# Interface mutations in a minibinder against 5-hydroxyisourate hydrolase

A tyrosine on an exposed β-strand of 5-hydroxyisourate hydrolase marks the point where a strand, a loop and a helix of a 93-residue minibinder converge. All structures and binding outcomes described here are computer predictions, not measurements.

Target sequence: MSISVRVIDSTNGRPVADLAVTLHARENGSWPAVARSRTDSAGKIGSICDEALSYGSYRLVFDTGEYFAERAVDSLYTEVIVSLHHPGDPSDLHVPLLLSPFSYTTYRGFVPETVPAEKV

Starting binder sequence: GFKETERFTIPGKKGMIATLEAIYEQNNGVLKVAHVLTMDATANSFEEDEALLARLMVTQKEYNKKLAKAKTLKEAKKLIRELLAAYEKALNQ

Modelled complex:
Amino acid sequence: MSISVRVIDSTNGRPVADLAVTLHARENGSWPAVARSRTDSAGKIGSICDEALSYGSYRLVFDTGEYFAERAVDSLYTEVIVSLHHPGDPSDLHVPLLLSPFSYTTYRGFVPETVPAEKV
Amino acid sequence: GFKETERFTIPGKKGMIATLEAIYEQNNGVLKVAHVLTMDATANSFEEDEALLARLMVTQKEYNKKLAKAKTLKEAKKLIRELLAAYEKALNQ
């Protein structure tokens, strides 16, 4: 019932750590933020939103321009935005991002339903 | 200066369709080339998804180096055509 993220620097194959990612949900013509997280040392966010996501339209916003700017690297994209539909319960979505200063690749992966954390 | 965009469709295994968008921008005599690959892919296993990501990463690394050295639009477009072919190979392995 969530979205997971993995960000890899495509120039060297290493994870992109500490990258800010914000999830927005469509709500009556606007896009309020509903979750925000940062990639971990492995370049991952295991679940960006702990609450169950409804069927609907969402945007993931990766703050890639700030990431490169902090490292004094020239880059084209101020941010990367992935627009997606979430099919709702029980689906989980996985969104890989291969990132470099002037290119990126993303796609939707499908991840099997997970066991709720409190039931371990 | 100028700005030009090209978009290509790339067929993959089992009916997968990817899109390559190339953006060429020249300002003050400096040419910059950006490219974005997107696709709808169903990862059937973690290992297959990891293998695809690895192939895409190798391809991007090679062509990002070449594109950084391109000085003219003609050179950049030739490299983008080569990239398109390399992605088609990677998507069909």

That tyrosine is target Tyr107. The binder's third strand pairs with the strand that carries it, through backbone hydrogen bonds to target Phe102, Tyr104 and Thr106, while the binder's first helix lies across the adjoining surface. Each step mutates the binder and compares the result with the parent sequence, meaning the best design up to that point.

## The paired strand and the adjoining helix

Step 1 introduces T38L/L53Y. Binder Thr38 grazes target Thr106, and Leu53, on the helix, rests against target Pro96, Leu98 and Tyr107. The binder bearing both mutations is predicted to engage the target less tightly than the parent sequence does. No reliable pose emerges. Tyrosine may crowd a hydrophobic patch that suits leucine, but neither mutation is tested alone.

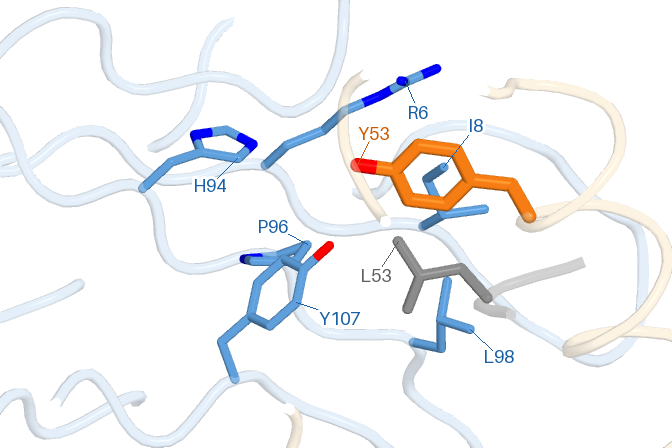
L53Y is shown with the old side chain in gray, the new one in orange, and target residues including Pro96, Leu98 and Tyr107 in blue. Dashes in these pictures mark polar contacts in a single prediction; the description keeps to bonds found in a majority of the models.

Step 2, H35Y, replaces a strand histidine that pairs its backbone with target Phe102 and Tyr104 and touches Ser103. Against the target, the variant is predicted to perform on par with the parent sequence, which is retained. Tyrosine keeps these contacts, probably because backbone pairing depends little on which ring is attached.

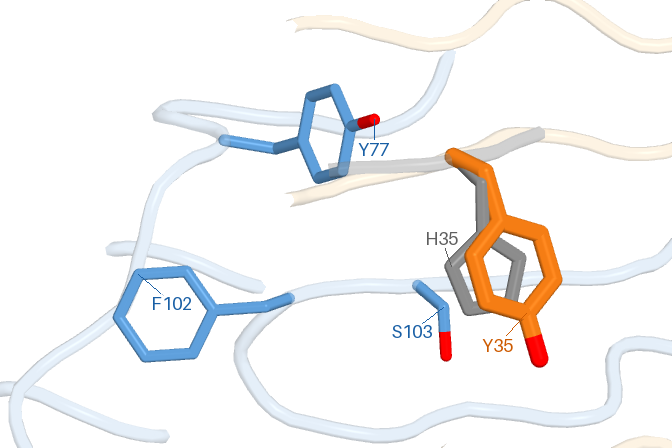
H35Y is shown beside target Tyr77, Phe102 and Ser103.

Step 3, M39I, alters a strand residue lying against target Tyr107. In the model, the variant seems to bind about as strongly as the parent sequence, and it is not carried forward. Isoleucine keeps that contact and adds backbone bonds to target Thr106 and Arg108, perhaps offset by packing lost elsewhere at target Phe102, Ser10 and Thr11.

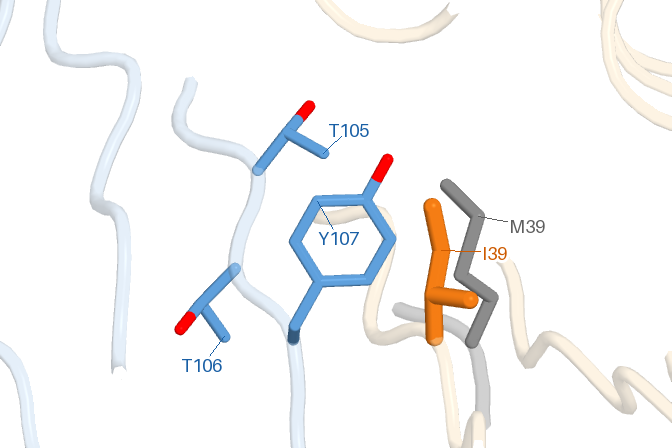
M39I is shown with target Thr105, Thr106 and Tyr107.

Step 4, Q60Y, replaces a helix glutamine that hydrogen-bonds to target Ser10 and Thr105. The binder bearing Q60Y is expected to engage the target less tightly than the parent sequence does. Its placement is uncertain, but a bulky ring plausibly fits poorly among these small polar residues.

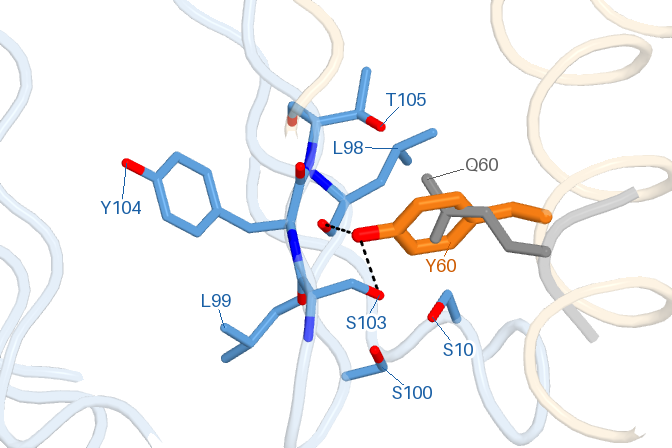
Q60Y is shown among target Ser10, Leu98, Ser103 and Thr105.

Step 5 combines L56K/Q60H on the helix, where binder Leu56 brushes target Leu98 and Thr105, one turn from the hydrogen bonds of binder Gln60. Against the target, the variant is computed to perform far worse than the parent sequence. No dependable pose is obtained. A partly buried charge, a rigid ring, or both could be responsible.

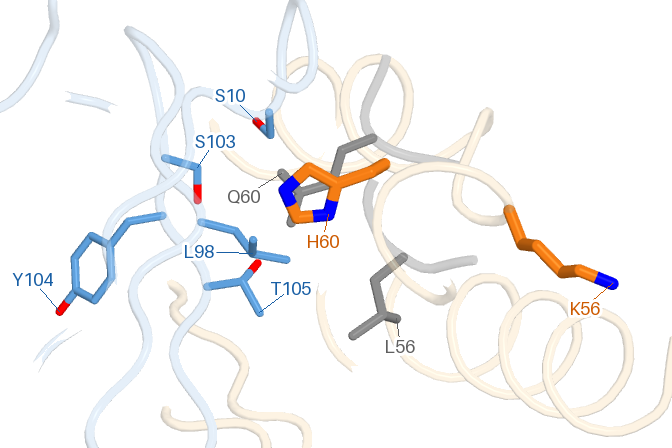
L56K/Q60H is shown with target Ser10, Leu98 and Thr105.

## The loop and the margins of the interface

Step 6, A43G, removes the methyl group of a loop residue in slight contact with target Phe110. The modelled variant appears to bind about as strongly as the parent sequence, which stays in place. Glycine makes no lasting target contact, suggesting that the alanine contributes little.

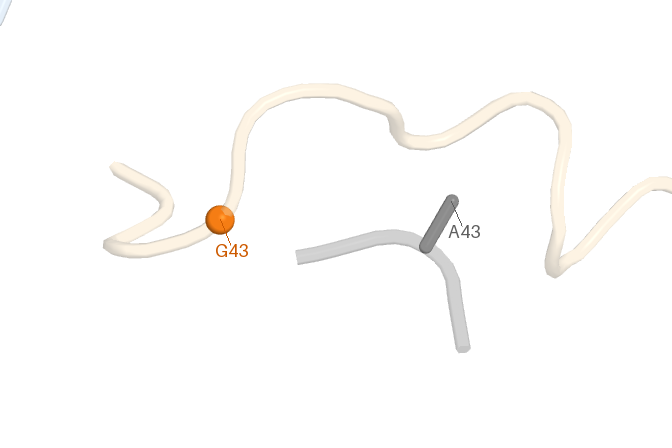
A43G is shown with the old binder laid onto the new pose and no target residue near enough to draw.

Step 7, E50Q, neutralizes a helix glutamate that forms a salt bridge with target Arg6. The binder bearing E50Q is predicted to engage the target about as tightly as the parent sequence does, and glutamate is kept. Glutamine only skims the arginine, while binder Asp40 gains contact with target Arg108. The bridge may be worth little, as is common where water competes for charges.

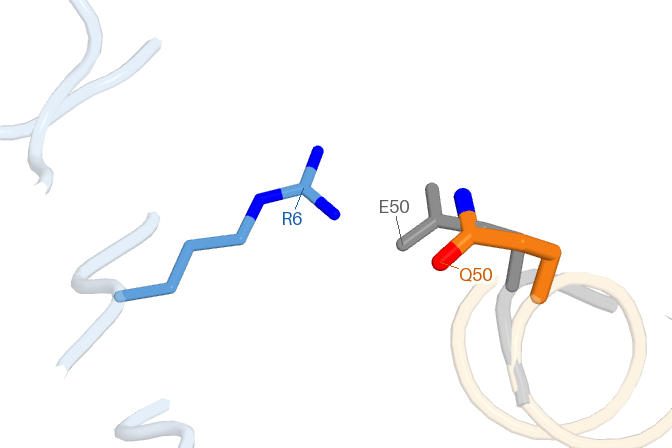
E50Q is shown next to target Arg6.

Step 8, V33D, changes a residue near the start of the paired strand that lightly touches target Phe102. Against the target, the variant is expected to perform far worse than the parent sequence. It cannot be placed reliably, and so slight a contact does not explain the loss. Aspartate is a poor strand former and may disturb the binder's own fold.

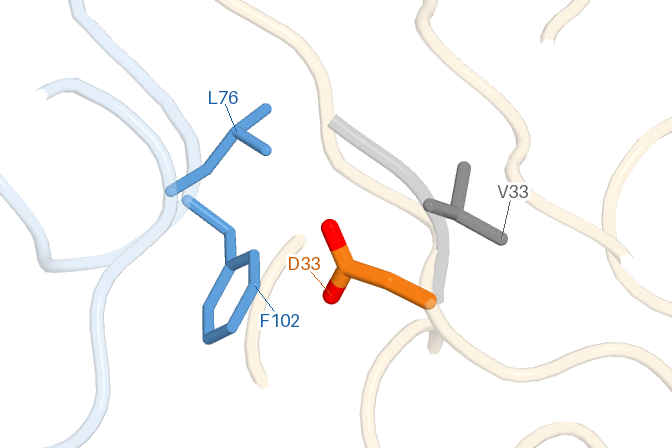
V33D is shown laid onto the earlier design's pose, near target Leu76 and Phe102.

## The helix face

Step 9, D49Q, replaces a helix aspartate that lies against target Tyr107 and hydrogen-bonds to it. The prediction suggests that the variant binds more strongly than the parent sequence, and D49Q is carried forward. Binder Gln49 bonds to target Tyr107 through its backbone and reaches the backbone of target Phe110 with its side chain. The longer, neutral amide probably makes this link possible.

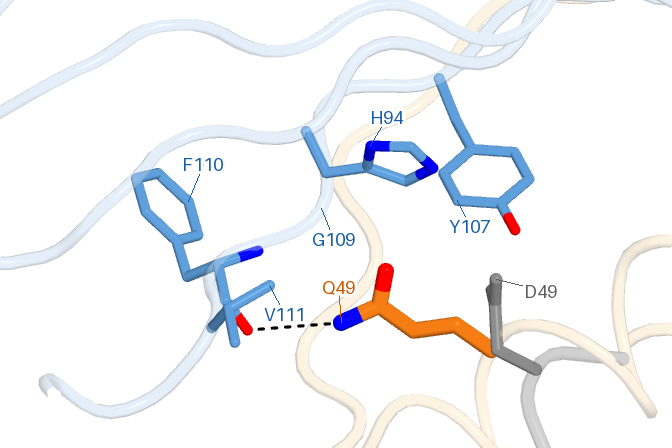
D49Q is shown with target His94, Tyr107, Gly109 and Phe110.

Step 10, N64D, alters a residue farther along the helix that hydrogen-bonds to target Ser100 and Ser103. The binder bearing N64D is predicted to engage the target far more tightly than the parent sequence does, and it becomes the new parent. Aspartate keeps the same partners, and its carboxylate may accept stronger bonds from their hydroxyls. At the other end of the interface, binder Thr42 settles against target Arg108, Gly109 and Phe110, although the helix loses some packing at target Ile8 and Tyr107.

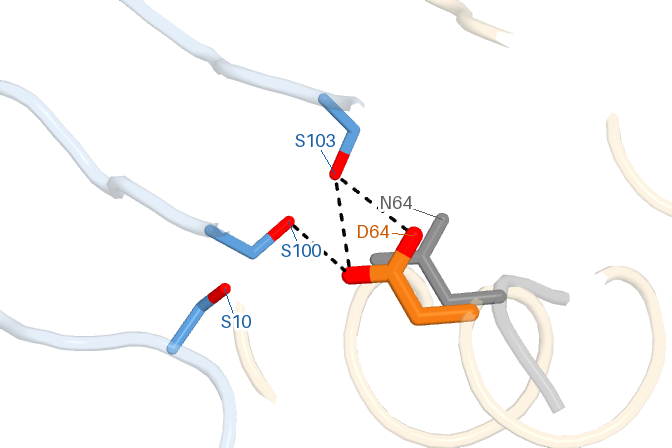
N64D is shown with target Ser10, Ser100 and Ser103.

Step 11, L56N, replaces the helix leucine that now rests on target Thr105. Against the target, the variant is computed to perform worse than the parent sequence. Asparagine makes only glancing contact with target Leu98 and Thr105. The position seems to prefer a nonpolar side chain, which is also consistent with L56K/Q60H.

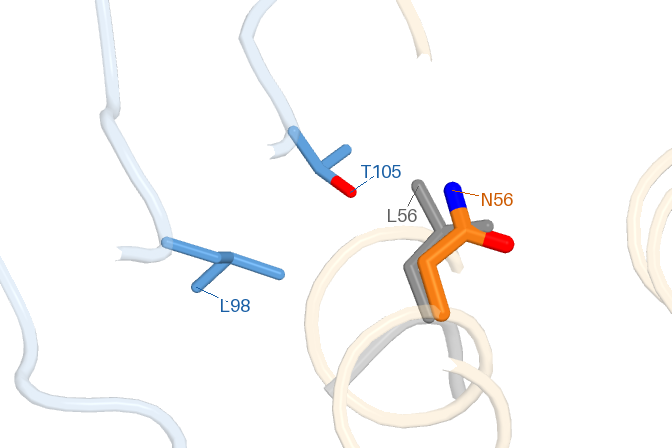
L56N is shown beside target Leu98 and Thr105.

## Strand and helix around target Ser103

Step 12 introduces H35F/V36S in the strand. Binder His35 pairs with target Phe102 and Tyr104, and Val36 sits against target Tyr77 and Tyr104. In the model, the variant seems to bind more strongly than the parent sequence, so both mutations are carried forward. Binder Phe35 keeps the pairing and gains a bond from its backbone to target Tyr77, while Ser36 touches only target Tyr104. Binder Ile23 and Glu25 now reach target Leu76. The smaller serine may let this target loop settle closer, but the two mutations cannot be credited separately.

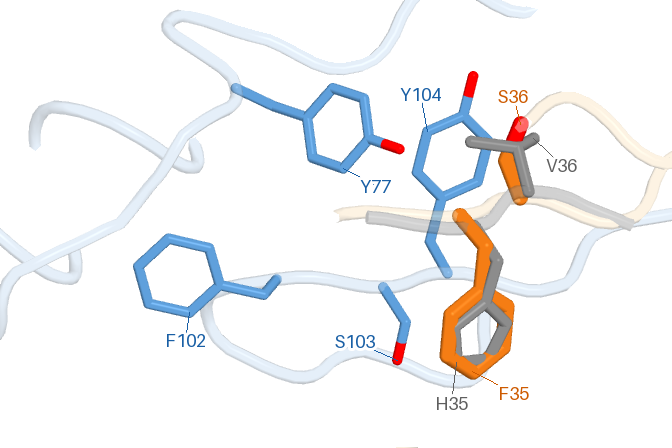
H35F/V36S is shown with target Tyr77, Phe102, Ser103 and Tyr104.

Step 13, Q60N, shortens the helix glutamine, which now bonds to target Ser10, Ser103, Thr105 and the Leu98 backbone. The binder bearing Q60N is expected to engage the target about as tightly as the parent sequence does, and it is not adopted. Asparagine retains only the bond to target Thr105, so the wider network appears dispensable.

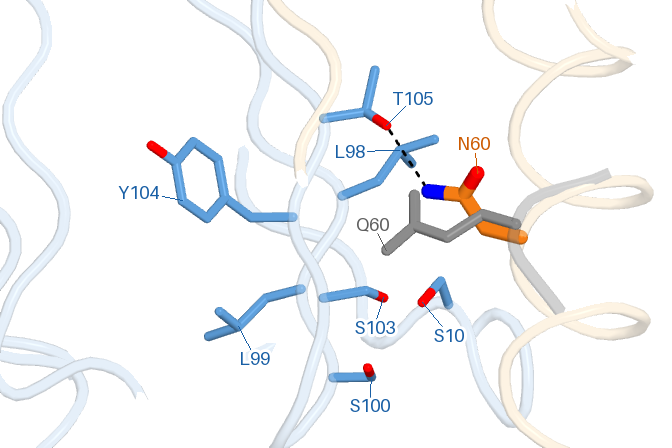
Q60N is shown among target Ser10, Leu98, Ser103 and Thr105.

Step 14, Q60S, puts serine in place of the same glutamine and its network of hydrogen bonds. Against the target, the variant is predicted to perform on par with the parent sequence, which is kept. Serine also bonds to target Thr105, suggesting that a compact polar group is enough here.

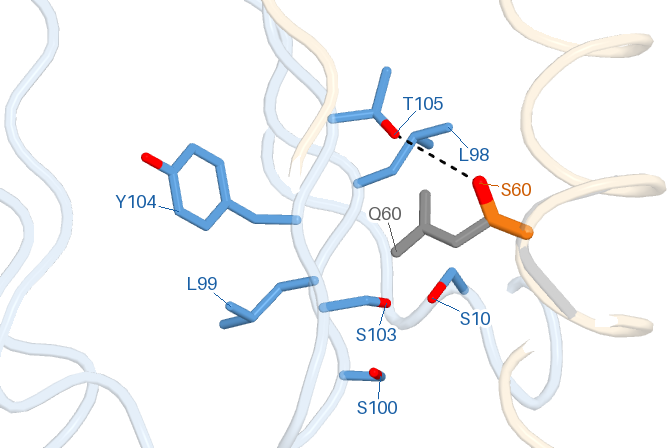
Q60S is shown with target Ser10, Ser103 and Thr105.

Step 15 combines F35Y/M39W, at backbone-paired strand positions that touch target Ser103 and Tyr107, respectively. The modelled variant appears to bind about as strongly as the parent sequence, and neither mutation is kept. The pairing persists and tryptophan adds contact with target Thr105, but binder Thr42 loses its packing against target Arg108 and Gly109. Gains and losses may cancel.

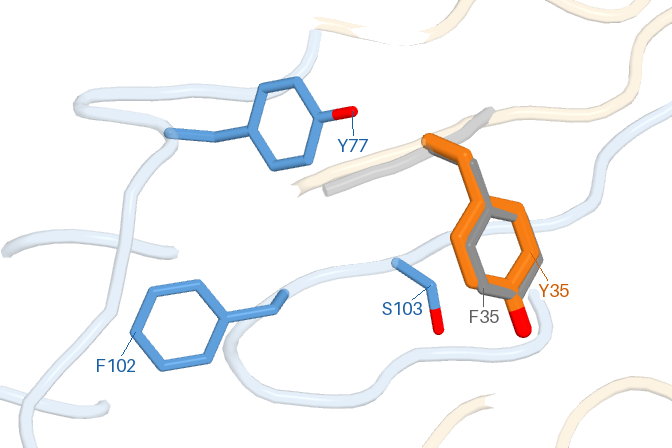
F35Y is shown beside target Tyr77, Phe102 and Ser103.

## The second helix and the flanks of the site

Step 16, A85K, changes a residue of the second helix that has no persistent target contact. The binder bearing A85K is computed to engage the target about as tightly as the parent sequence does, and alanine stays. Lysine likewise makes no stable contact, which probably accounts for the result.

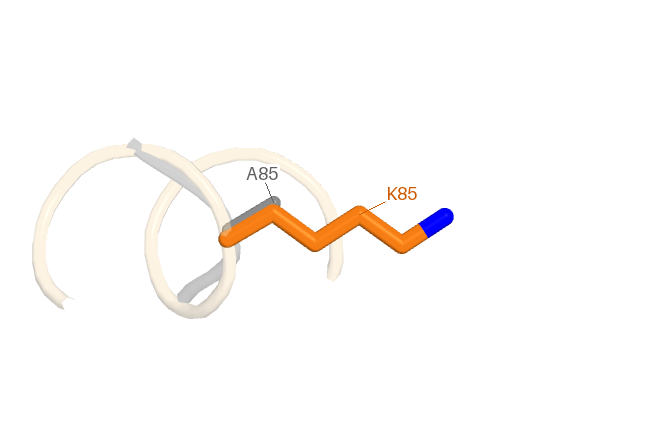
A85K is shown with no target residue close enough to draw.

Step 17, F35W, enlarges the strand residue that pairs with target Phe102 and Tyr104 and contacts Tyr77 and Ser103. Against the target, the variant is expected to perform on par with the parent sequence, which is retained. Tryptophan reproduces all these contacts, again suggesting that the backbone matters more than the choice of ring.

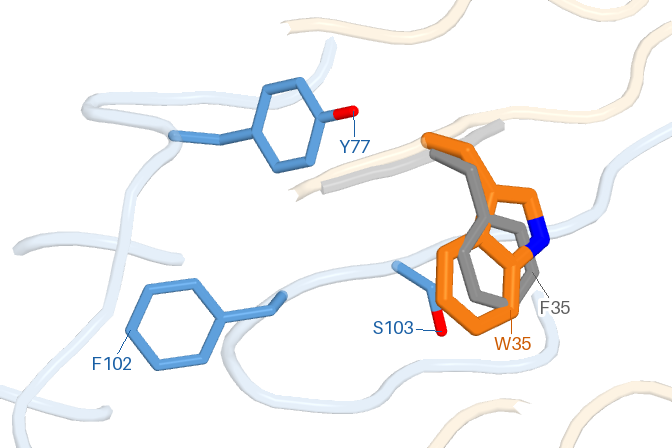
F35W is shown with target Tyr77, Phe102 and Ser103.

Step 18, K61S, replaces a helix lysine that leans on target Thr11 and bonds to its backbone. The prediction suggests that the variant binds about as strongly as the parent sequence, and lysine remains. Serine scarcely reaches target Ser10 and Thr11, so this peripheral contact seems to add little.

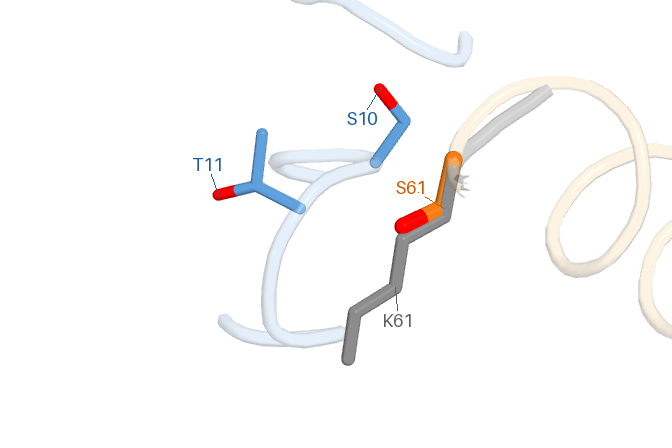
K61S is shown near target Ser10 and Thr11.

Step 19 introduces T42Y/Q60L. In the loop, binder Thr42 lies along target Arg108, Gly109 and Phe110, while binder Gln60 makes its hydrogen bonds around target Thr105. The binder bearing both mutations is predicted to engage the target less tightly than the parent sequence does. Tyrosine touches only target Phe110, and leucine meets target Ser10, Leu98 and Thr105 without hydrogen bonding. Unsatisfied hydroxyls or reduced loop packing could each explain the decline.

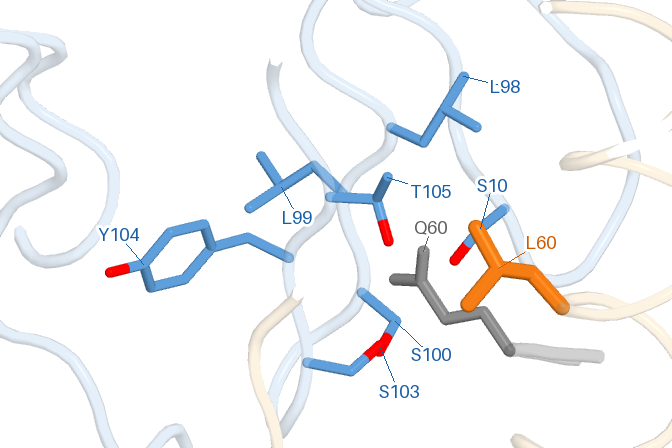
Q60L is shown among target Ser10, Leu98, Ser103 and Thr105.

## The interface as a whole

The best design overall carries H35F/V36S/D49Q/N64D and is predicted to bind far more strongly than the starting binder, with a confidently modelled interface.

Final binder sequence: GFKETERFTIPGKKGMIATLEAIYEQNNGVLKVAFSLTMDATANSFEEQEALLARLMVTQKEYDKKLAKAKTLKEAKKLIRELLAAYEKALNQ

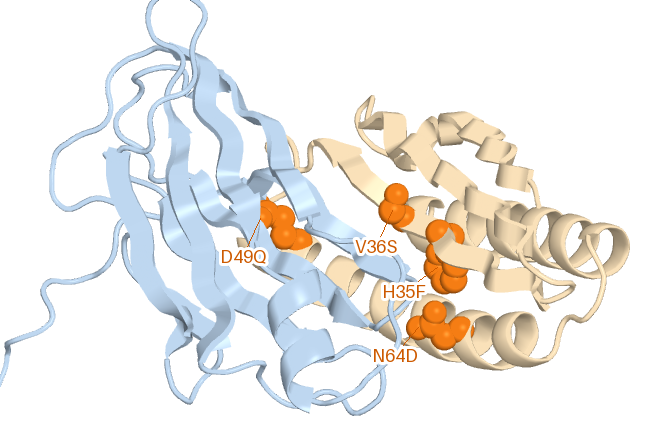
The final complex is shown with the target in pale blue, the binder in pale orange, and side chains that differ from the start as orange spheres.

The predictions favor a binder whose residues 35 to 41 pair by backbone with the target strand from Phe102 to Arg108, with a helix supplying side-chain contacts alongside. On that helix, the clearest preference is for aspartate at position 64, facing target Ser100 and Ser103, followed by glutamine at 49, near target Tyr107 and Phe110. Leucines at 53 and 56 suit the surface around target Leu98 and Thr105, and position 60 accepts glutamine, asparagine or serine, each bonding to target Thr105. On the strand, phenylalanine at 35 with serine at 36 is favored as a pair, and tryptophan serves about equally at 35. Binder positions 39, 43, 50, 61 and 85 tolerate the substitutions tried.

The predictions argue against aspartate at binder position 33, asparagine at 56 and tyrosine at 60. They also disfavor T38L/L53Y, T42Y/Q60L and especially L56K/Q60H, although the share of each mutation within those pairs is unresolved.